# Substitutions in an antibody Fv modelled against a DPANN acylphosphatase

## The target and its site

The target was an acylphosphatase from the DPANN group of archaea, possibly a single domain of the full protein.

Target sequence: MRRVKVIIYGDVQGKYFRAGIKEKALFLDLNGYVKNNDDGSVTAILEGDDADIEEMIEFCKEGVRGASVDDVEVIEQDFKEEFDDFEIRY

The binder was an antibody Fv, its heavy and light chains each numbered sequentially.

Starting design: VH: EVQLEESGGGLVTPGGSLRLSCAASGYTLSDYSMSWVRQTPEKRLEWVAFIFHLGGKISYPDTVKGRFTISRDDAKNTLYLQMSSLQSEDTAMYYCTRYKGIYLDYWGRGTTLTVSS VL: QAVVTQESALTTSPGETVTLTCRSSTGAALKRRLVNWVQEKPDHLFTGLIGAADNRLAGVPVRFSGSLIGGKAALTITGAQTEDEAIYFCALVKKSKLVFGGGTKLTVL

Co-folded model of the target and the binder:
Amino acid sequence: MRRVKVIIYGDVQGKYFRAGIKEKALFLDLNGYVKNNDDGSVTAILEGDDADIEEMIEFCKEGVRGASVDDVEVIEQDFKEEFDDFEIRY
Amino acid sequence: EVQLEESGGGLVTPGGSLRLSCAASGYTLSDYSMSWVRQTPEKRLEWVAFIFHLGGKISYPDTVKGRFTISRDDAKNTLYLQMSSLQSEDTAMYYCTRYKGIYLDYWGRGTTLTVSS
Amino acid sequence: QAVVTQESALTTSPGETVTLTCRSSTGAALKRRLVNWVQEKPDHLFTGLIGAADNRLAGVPVRFSGSLIGGKAALTITGAQTEDEAIYFCALVKKSKLVFGGGTKLTVL
Repeated sequence: MRRVKVIIYGDVQGKYFRAGIKEKALFLDLNGYVKNNDDGSVTAILEGDDADIEEMIEFCKEGVRGASVDDVEVIEQDFKEEFDDFEIRY
Repeated sequence: EVQLEESGGGLVTPGGSLRLSCAASGYTLSDYSMSWVRQTPEKRLEWVAFIFHLGGKISYPDTVKGRFTISRDDAKNTLYLQMSSLQSEDTAMYYCTRYKGIYLDYWGRGTTLTVSS
Repeated sequence: QAVVTQESALTTSPGETVTLTCRSSTGAALKRRLVNWVQEKPDHLFTGLIGAADNRLAGVPVRFSGSLIGGKAALTITGAQTEDEAIYFCALVKKSKLVFGGGTKLTVL
């Protein structure tokens, strides 16, 4: 079990990108949340298995149609088992 | 009014190939993840392919990996399952099913594949 | 070989309450979010009933309810009807994979 903070830079605050991250996280059995940041980036907090987190990071790097991802920053955090679902936060 | 209709099943000899189709109506196929699921003659349900609607991530169980290929044609609103190297264990009724989120909501009526000498 | 175990068959009568169960073959607790229930009626008519262990899907009669207690999933039909005679599968949606139980044949006499 692992926890990461993922910060996604680019033209990424369209309504489909956060919805796509949530749906992918549910299929990957990841917990956490995703939100738009005031600076135009998107933050996702991910808790779960290492391989599933890596697959989510690759999904974030690829983006969805209608989003243009310039960079993805991954910050390791201590696993806390803080979440029991995955949500879009506002 | 969501409907899923499978077609393309038939009788095939071992080692043969066949493509199944799943025509979707009442919704845009590319907005939802989909799976192919088969029901064996023993009435067991077995998952055989998955496609995620965003980015097209695909998964298969080991039993069919390398032999089956899921794909979709968004212009035709149709999901496909290309099957090759068919074996007697592949004999089943094949269904496409839709995910709303991670919930299975709609299923097609199935198409029968028989693999027999 | 199923990762999840269900009763093979149950019999009930119209008006009775019946509960179908779904548990991990290893005894591990099932995770609520992963659990789906699917109904198969004659002639190959499959319908989703329940998602996330207890969320009734649209159009599903209120007599169907789901629960997860002690790591085991249950499908309860309160006031069973003759048209509820069917095969009921539990399914886990996990890591883009789909795992089914063996199905419970419900007879309503």

The site centred on a target helix bearing Glu23, Lys24, Leu26 and Phe27, flanked by Phe59 and by acidic residues including Asp29, Glu55 and Asp85. In the starting design, side chains from both antibody chains surrounded target Phe27, while basic residues formed salt bridges around the edges.

All structures and binding changes described here were computational predictions, not experimental observations. Each design was made from the best so far, the incumbent, and compared with it.

## Light Arg33Lys

Light Arg33Lys was predicted to impair binding. The arginine had lain against target Leu26, paired with Asp29 and Asp85, and hydrogen-bonded to Asn31 and the Leu30 backbone. Lysine retained only the Asp29 and Asn31 interactions, and heavy Lys57 lost its salt bridge to target Glu55. Positive charge alone apparently could not replace the broad guanidinium group.

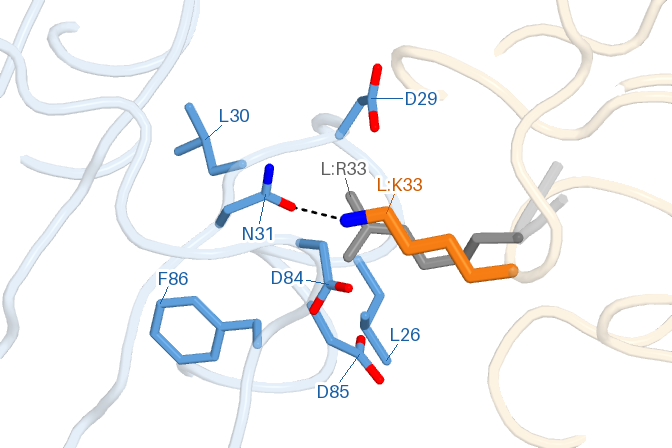
Light Arg33Lys near target Leu26, Asp29, Asn31 and Asp85, with the old side chain gray, the new one orange and target residues blue. The close-ups each come from a single predicted structure, whose polar contacts are dashed; the discussion ignores those that don't recur across predictions.

## Heavy Tyr99Met

Heavy Tyr99Met was predicted to impair binding severely. The tyrosine, in CDR-H3, had rested against target Phe27, whereas the methionine design could not be placed reliably. A flexible chain may have lacked the shaping effect of a rigid ring, though no dependable contacts were available to show this.

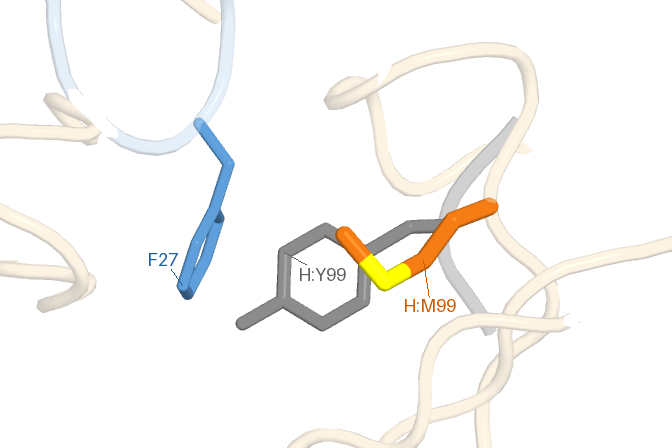
Heavy Tyr99Met beside target Phe27.

## Heavy Gly101Phe

Heavy Gly101Phe was predicted to leave binding essentially unchanged. The glycine had only grazed target Glu23 and Phe27. The new ring lay against Glu23, but the salt bridge between heavy Lys57 and target Glu55 disappeared. There was evidently room for bulk, yet the starting design remained the incumbent.

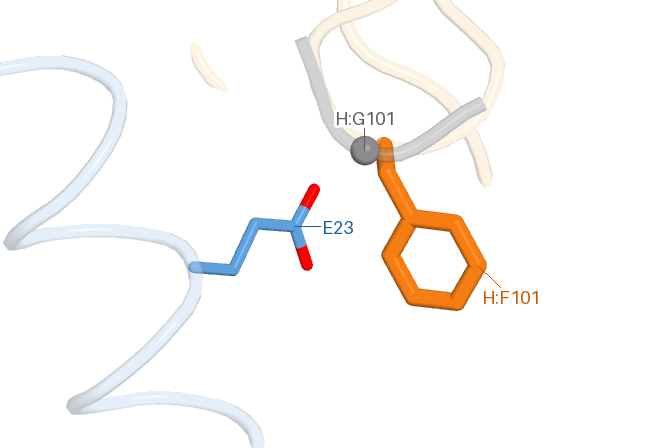
Heavy Gly101Phe beside target Glu23.

## Heavy Ser33Tyr

For heavy Ser33Tyr, binding was predicted to be greatly impaired. The small CDR-H1 serine had sat directly against target Phe27, and with tyrosine no trustworthy arrangement of the complex emerged. The ring probably crowded the space that Phe27 needed.

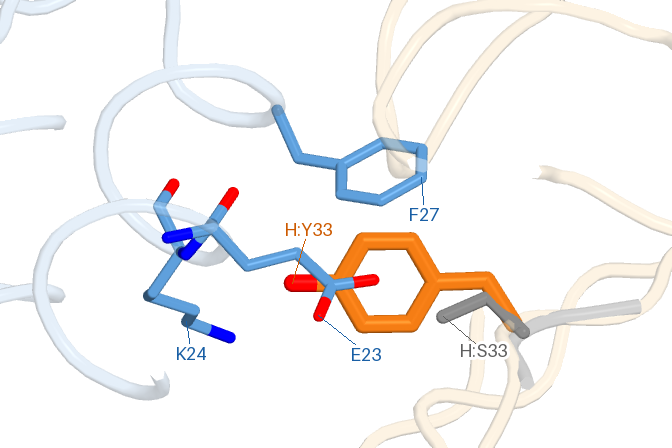
Heavy Ser33Tyr, laid onto the earlier design's pose, near target Glu23, Lys24 and Phe27.

## Light Ser96Phe

Light Ser96Phe was predicted to improve binding and became the incumbent. The CDR-L3 serine had contributed a backbone hydrogen bond to target Phe27. Phenylalanine instead settled against Lys24, Phe27 and Leu28, presumably burying exposed nonpolar surface. Target Asp29 also gained a contact with light Arg33 and a salt bridge with light Lys94.

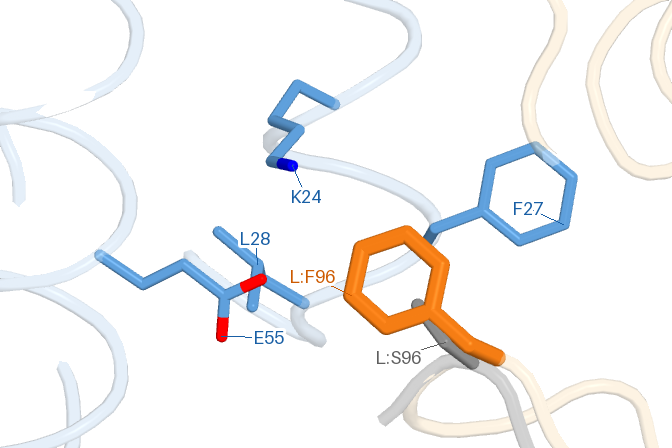
Light Ser96Phe among target Lys24, Phe27, Leu28 and Glu55.

## Heavy Phe50Trp

Heavy Phe50Trp was predicted to impair binding markedly. Tryptophan met target Phe27 as phenylalanine had, but heavy Ser33 no longer did. The larger ring may have distorted the pocket, although so modest a change in contacts did not explain the size of the effect.

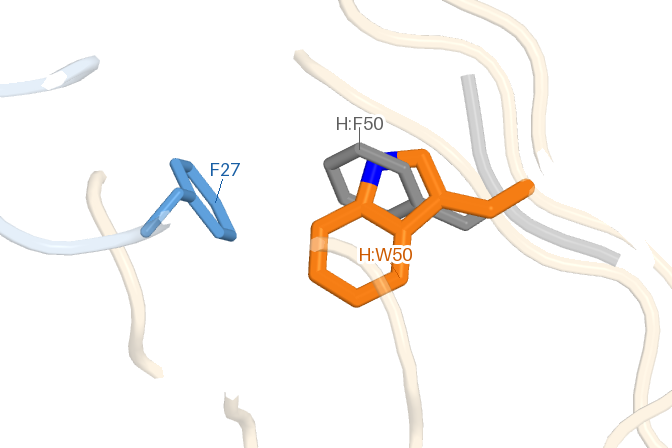
Heavy Phe50Trp beside target Phe27.

## Heavy Phe50Ser

With heavy Phe50Ser, binding was predicted to be strongly impaired. Serine made no lasting contact with the target, and heavy Ser33 again parted from target Phe27. Together with the tryptophan result, this suggested a pocket wall that needed a side chain of about phenylalanine's size.

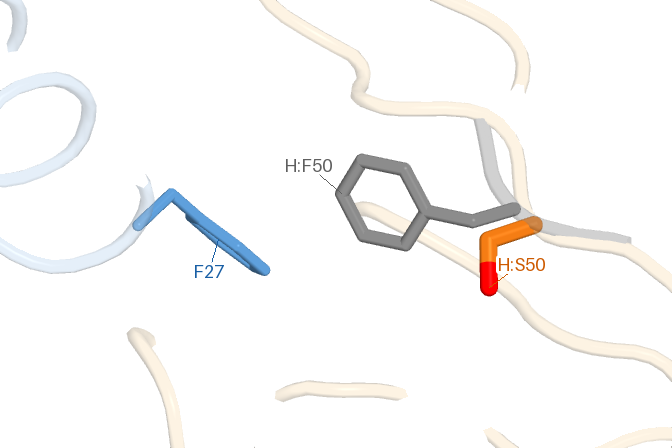
Heavy Phe50Ser beside target Phe27.

## Heavy Gly101Met

Heavy Gly101Met was predicted to improve binding and was carried forward. Where glycine had offered almost nothing, methionine lay along target Lys22 and Glu23, although light Lys94 lost its salt bridge to target Asp29. Phenylalanine, tried on an earlier incumbent, had engaged only Glu23, so a flexible chain may have better followed the aliphatic stems of these charged residues.

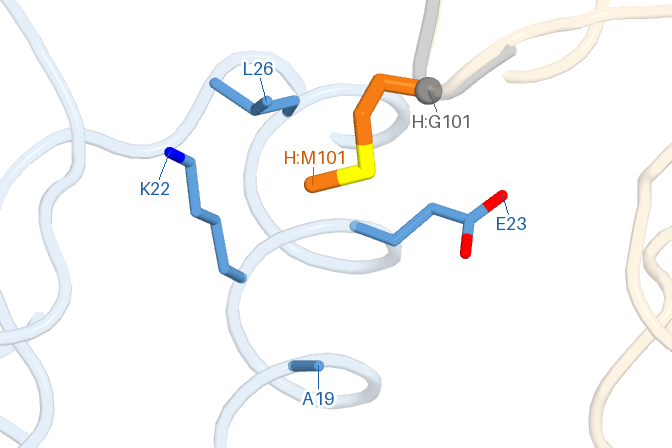
Heavy Gly101Met near target Ala19, Lys22, Glu23 and Leu26.

## Heavy Phe52Pro

Heavy Phe52Pro was predicted to impair binding substantially. The CDR-H2 phenylalanine had spanned target Glu23, Lys24, Phe27 and Phe59, none of which proline held steadily. Heavy His53 lost its hydrogen bond to target Glu23, heavy Ser33 left Phe27, and heavy Leu54 left Phe59. New contacts, from heavy Leu54 to target Tyr16 and heavy Met101 to target Leu26, apparently could not compensate.

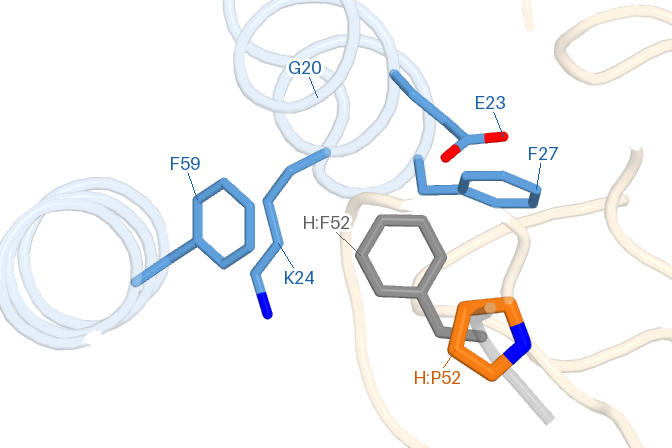
Heavy Phe52Pro near target Glu23, Lys24, Phe27 and Phe59.

## Heavy Phe52Arg

Heavy Phe52Arg was predicted to impair binding drastically, and the complex could not be modelled with confidence. Arginine offered length, but put a charge where the ring had lain between target Lys24, Phe27 and Phe59. Both replacements thus suggested a need for a broad hydrophobic face.

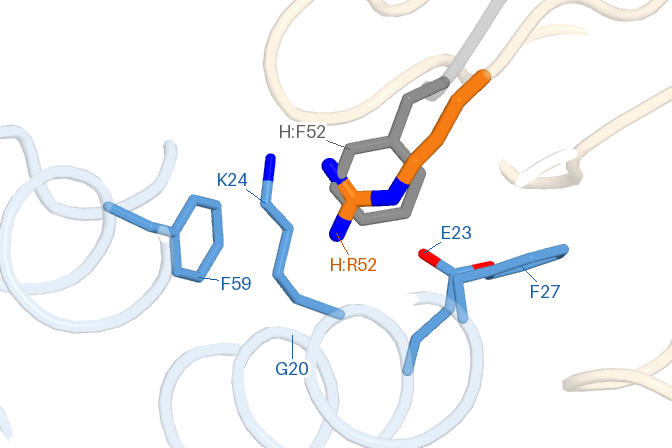
Heavy Phe52Arg near target Glu23, Lys24, Phe27 and Phe59.

## Light Leu34His

Light Leu34His was predicted to improve binding and joined the incumbent. Leucine had scarcely reached target Asp29, whereas histidine hydrogen-bonded to it, plausibly a better match for a carboxylate. Light Lys95 took over from light Arg33 in resting against Asp29. Heavy Ser33 lost contact with target Phe27, suggesting that this contact was itself dispensable.

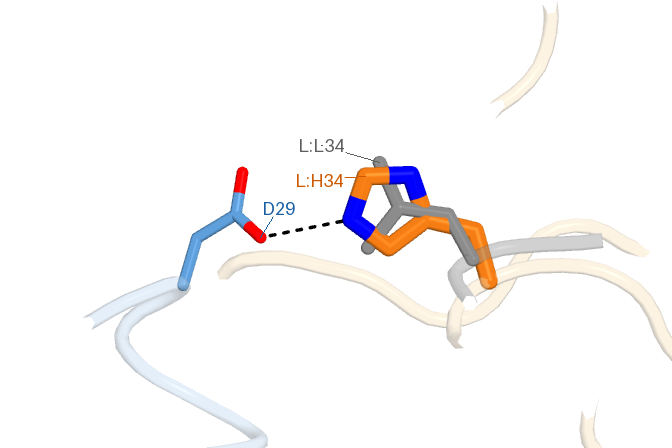
Light Leu34His beside target Asp29.

## Light Val93Met

Light Val93Met was predicted to have little effect on binding and was not retained. Methionine touched target Phe27 as valine had, while heavy Tyr99 ceased to. The longer side chain seemed only to redistribute contact around the same ring.

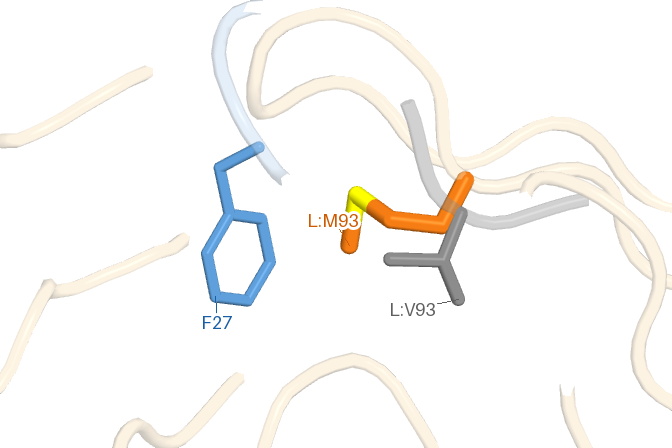
Light Val93Met beside target Phe27.

## Heavy Ile102Met

With heavy Ile102Met, binding was predicted to stay about the same, and the incumbent stood. Both side chains covered target Leu26 and Phe27, suggesting that hydrophobic character mattered more than branching. Light Lys95 lost its salt bridge to target Asp49 at no evident cost.

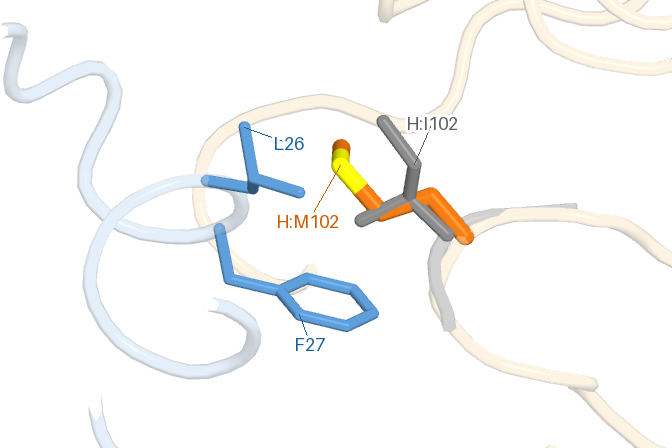
Heavy Ile102Met against target Leu26 and Phe27.

## Heavy Gly55Asp

Heavy Gly55Asp was predicted to improve binding, giving a new incumbent. The CDR-H2 glycine had only brushed target Glu62. Aspartate formed a salt bridge with target Lys24 and leaned against Phe59. These gains seemingly outweighed both its proximity to the like-charged Glu62 and the loss of contact between heavy Leu54 and target Val64.

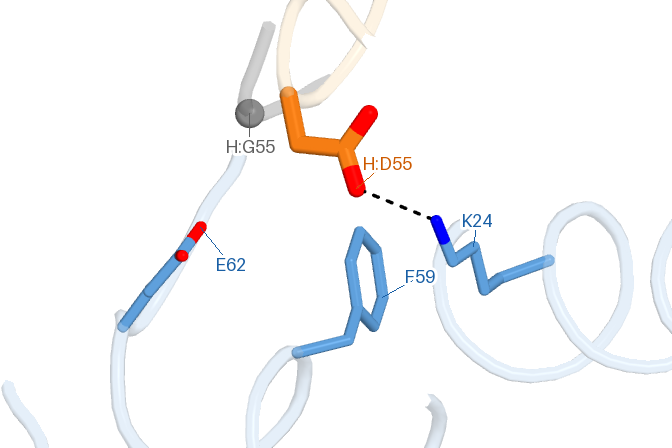
Heavy Gly55Asp among target Lys24, Phe59 and Glu62.

## Heavy Ile102Leu

Heavy Ile102Leu was predicted to make no appreciable difference to binding, so isoleucine stayed. Leucine preserved the contacts with target Leu26 and Phe27, though light Arg32 lost a salt bridge to target Asp85. As with methionine, a similarly sized nonpolar side chain appeared sufficient.

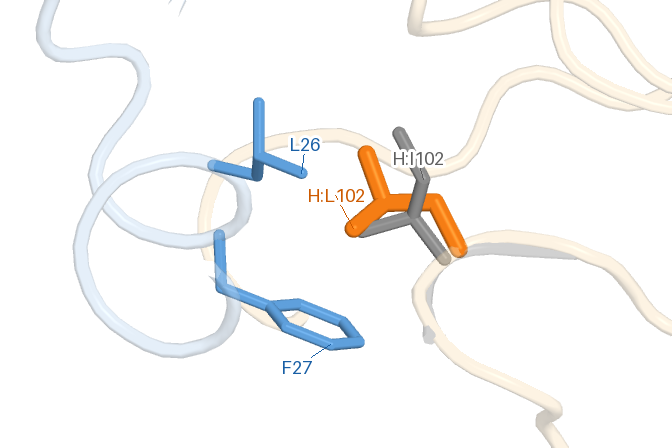
Heavy Ile102Leu against target Leu26 and Phe27.

## Heavy Tyr99Phe

Heavy Tyr99Phe was predicted to leave binding much as it was and was not adopted. Phenylalanine made only glancing contact with target Phe27, less than tyrosine had. Set against the methionine result, this implied that the ring mattered more than the hydroxyl, perhaps by supporting the binding site's shape.

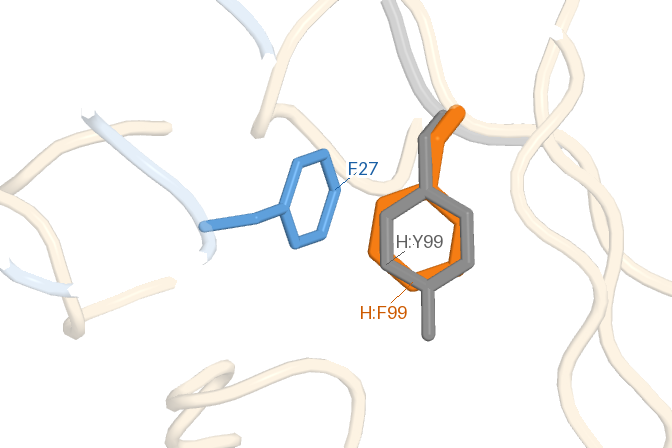
Heavy Tyr99Phe beside target Phe27.

## Heavy Lys57Arg

For heavy Lys57Arg, binding was predicted to be largely unaltered, and lysine was kept. Arginine maintained the salt bridge to target Glu55 without lying against it as lysine had. Hydrogen bonds appeared from light Arg33 to the target Asp29 backbone, and between the backbones of light Phe96 and target Phe27, without net benefit. Either positive charge seemed adequate.

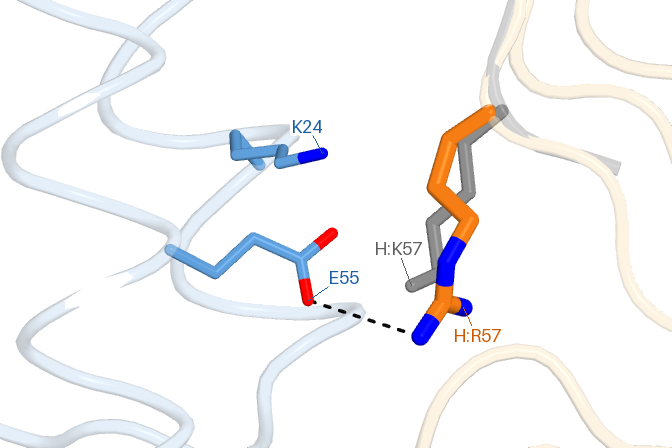
Heavy Lys57Arg near target Lys24 and Glu55.

## The resulting design

The best design combined heavy Gly55Asp/Gly101Met with light Leu34His/Ser96Phe. Its interface was modelled with confidence, and it was predicted to bind far better than the starting design.

Final design: VH: EVQLEESGGGLVTPGGSLRLSCAASGYTLSDYSMSWVRQTPEKRLEWVAFIFHLDGKISYPDTVKGRFTISRDDAKNTLYLQMSSLQSEDTAMYYCTRYKMIYLDYWGRGTTLTVSS VL: QAVVTQESALTTSPGETVTLTCRSSTGAALKRRHVNWVQEKPDHLFTGLIGAADNRLAGVPVRFSGSLIGGKAALTITGAQTEDEAIYFCALVKKFKLVFGGGTKLTVL

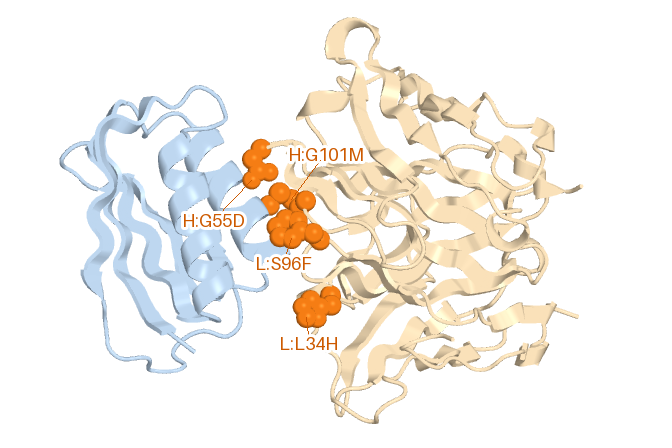
The final complex, with the target pale blue, the binder pale orange and side chains differing from the start shown as orange spheres.

## What the target wanted from a binder

The predictions favored a close-fitting hydrophobic enclosure for target Phe27, with phenylalanine at heavy 50 and 52, an aromatic ring at heavy 99 and a small residue at heavy 33. Heavy 102 and light 93 accepted the similar aliphatic side chains tried. Gains came from positions whose side chains had contributed little: phenylalanine at light 96 covered target Lys24, Phe27 and Leu28, and methionine at heavy 101 reached target Lys22 and Glu23.

Around this core, the predictions favored complementary polar groups: arginine at light 33 and histidine at light 34 for target Asp29 and its surroundings, aspartate at heavy 55 for target Lys24, and lysine or arginine at heavy 57 for target Glu55. The changes to avoid were resizing heavy Phe50, removing the ring at heavy 52 or 99, adding bulk at heavy 33, and reducing light Arg33 to a simple positive charge.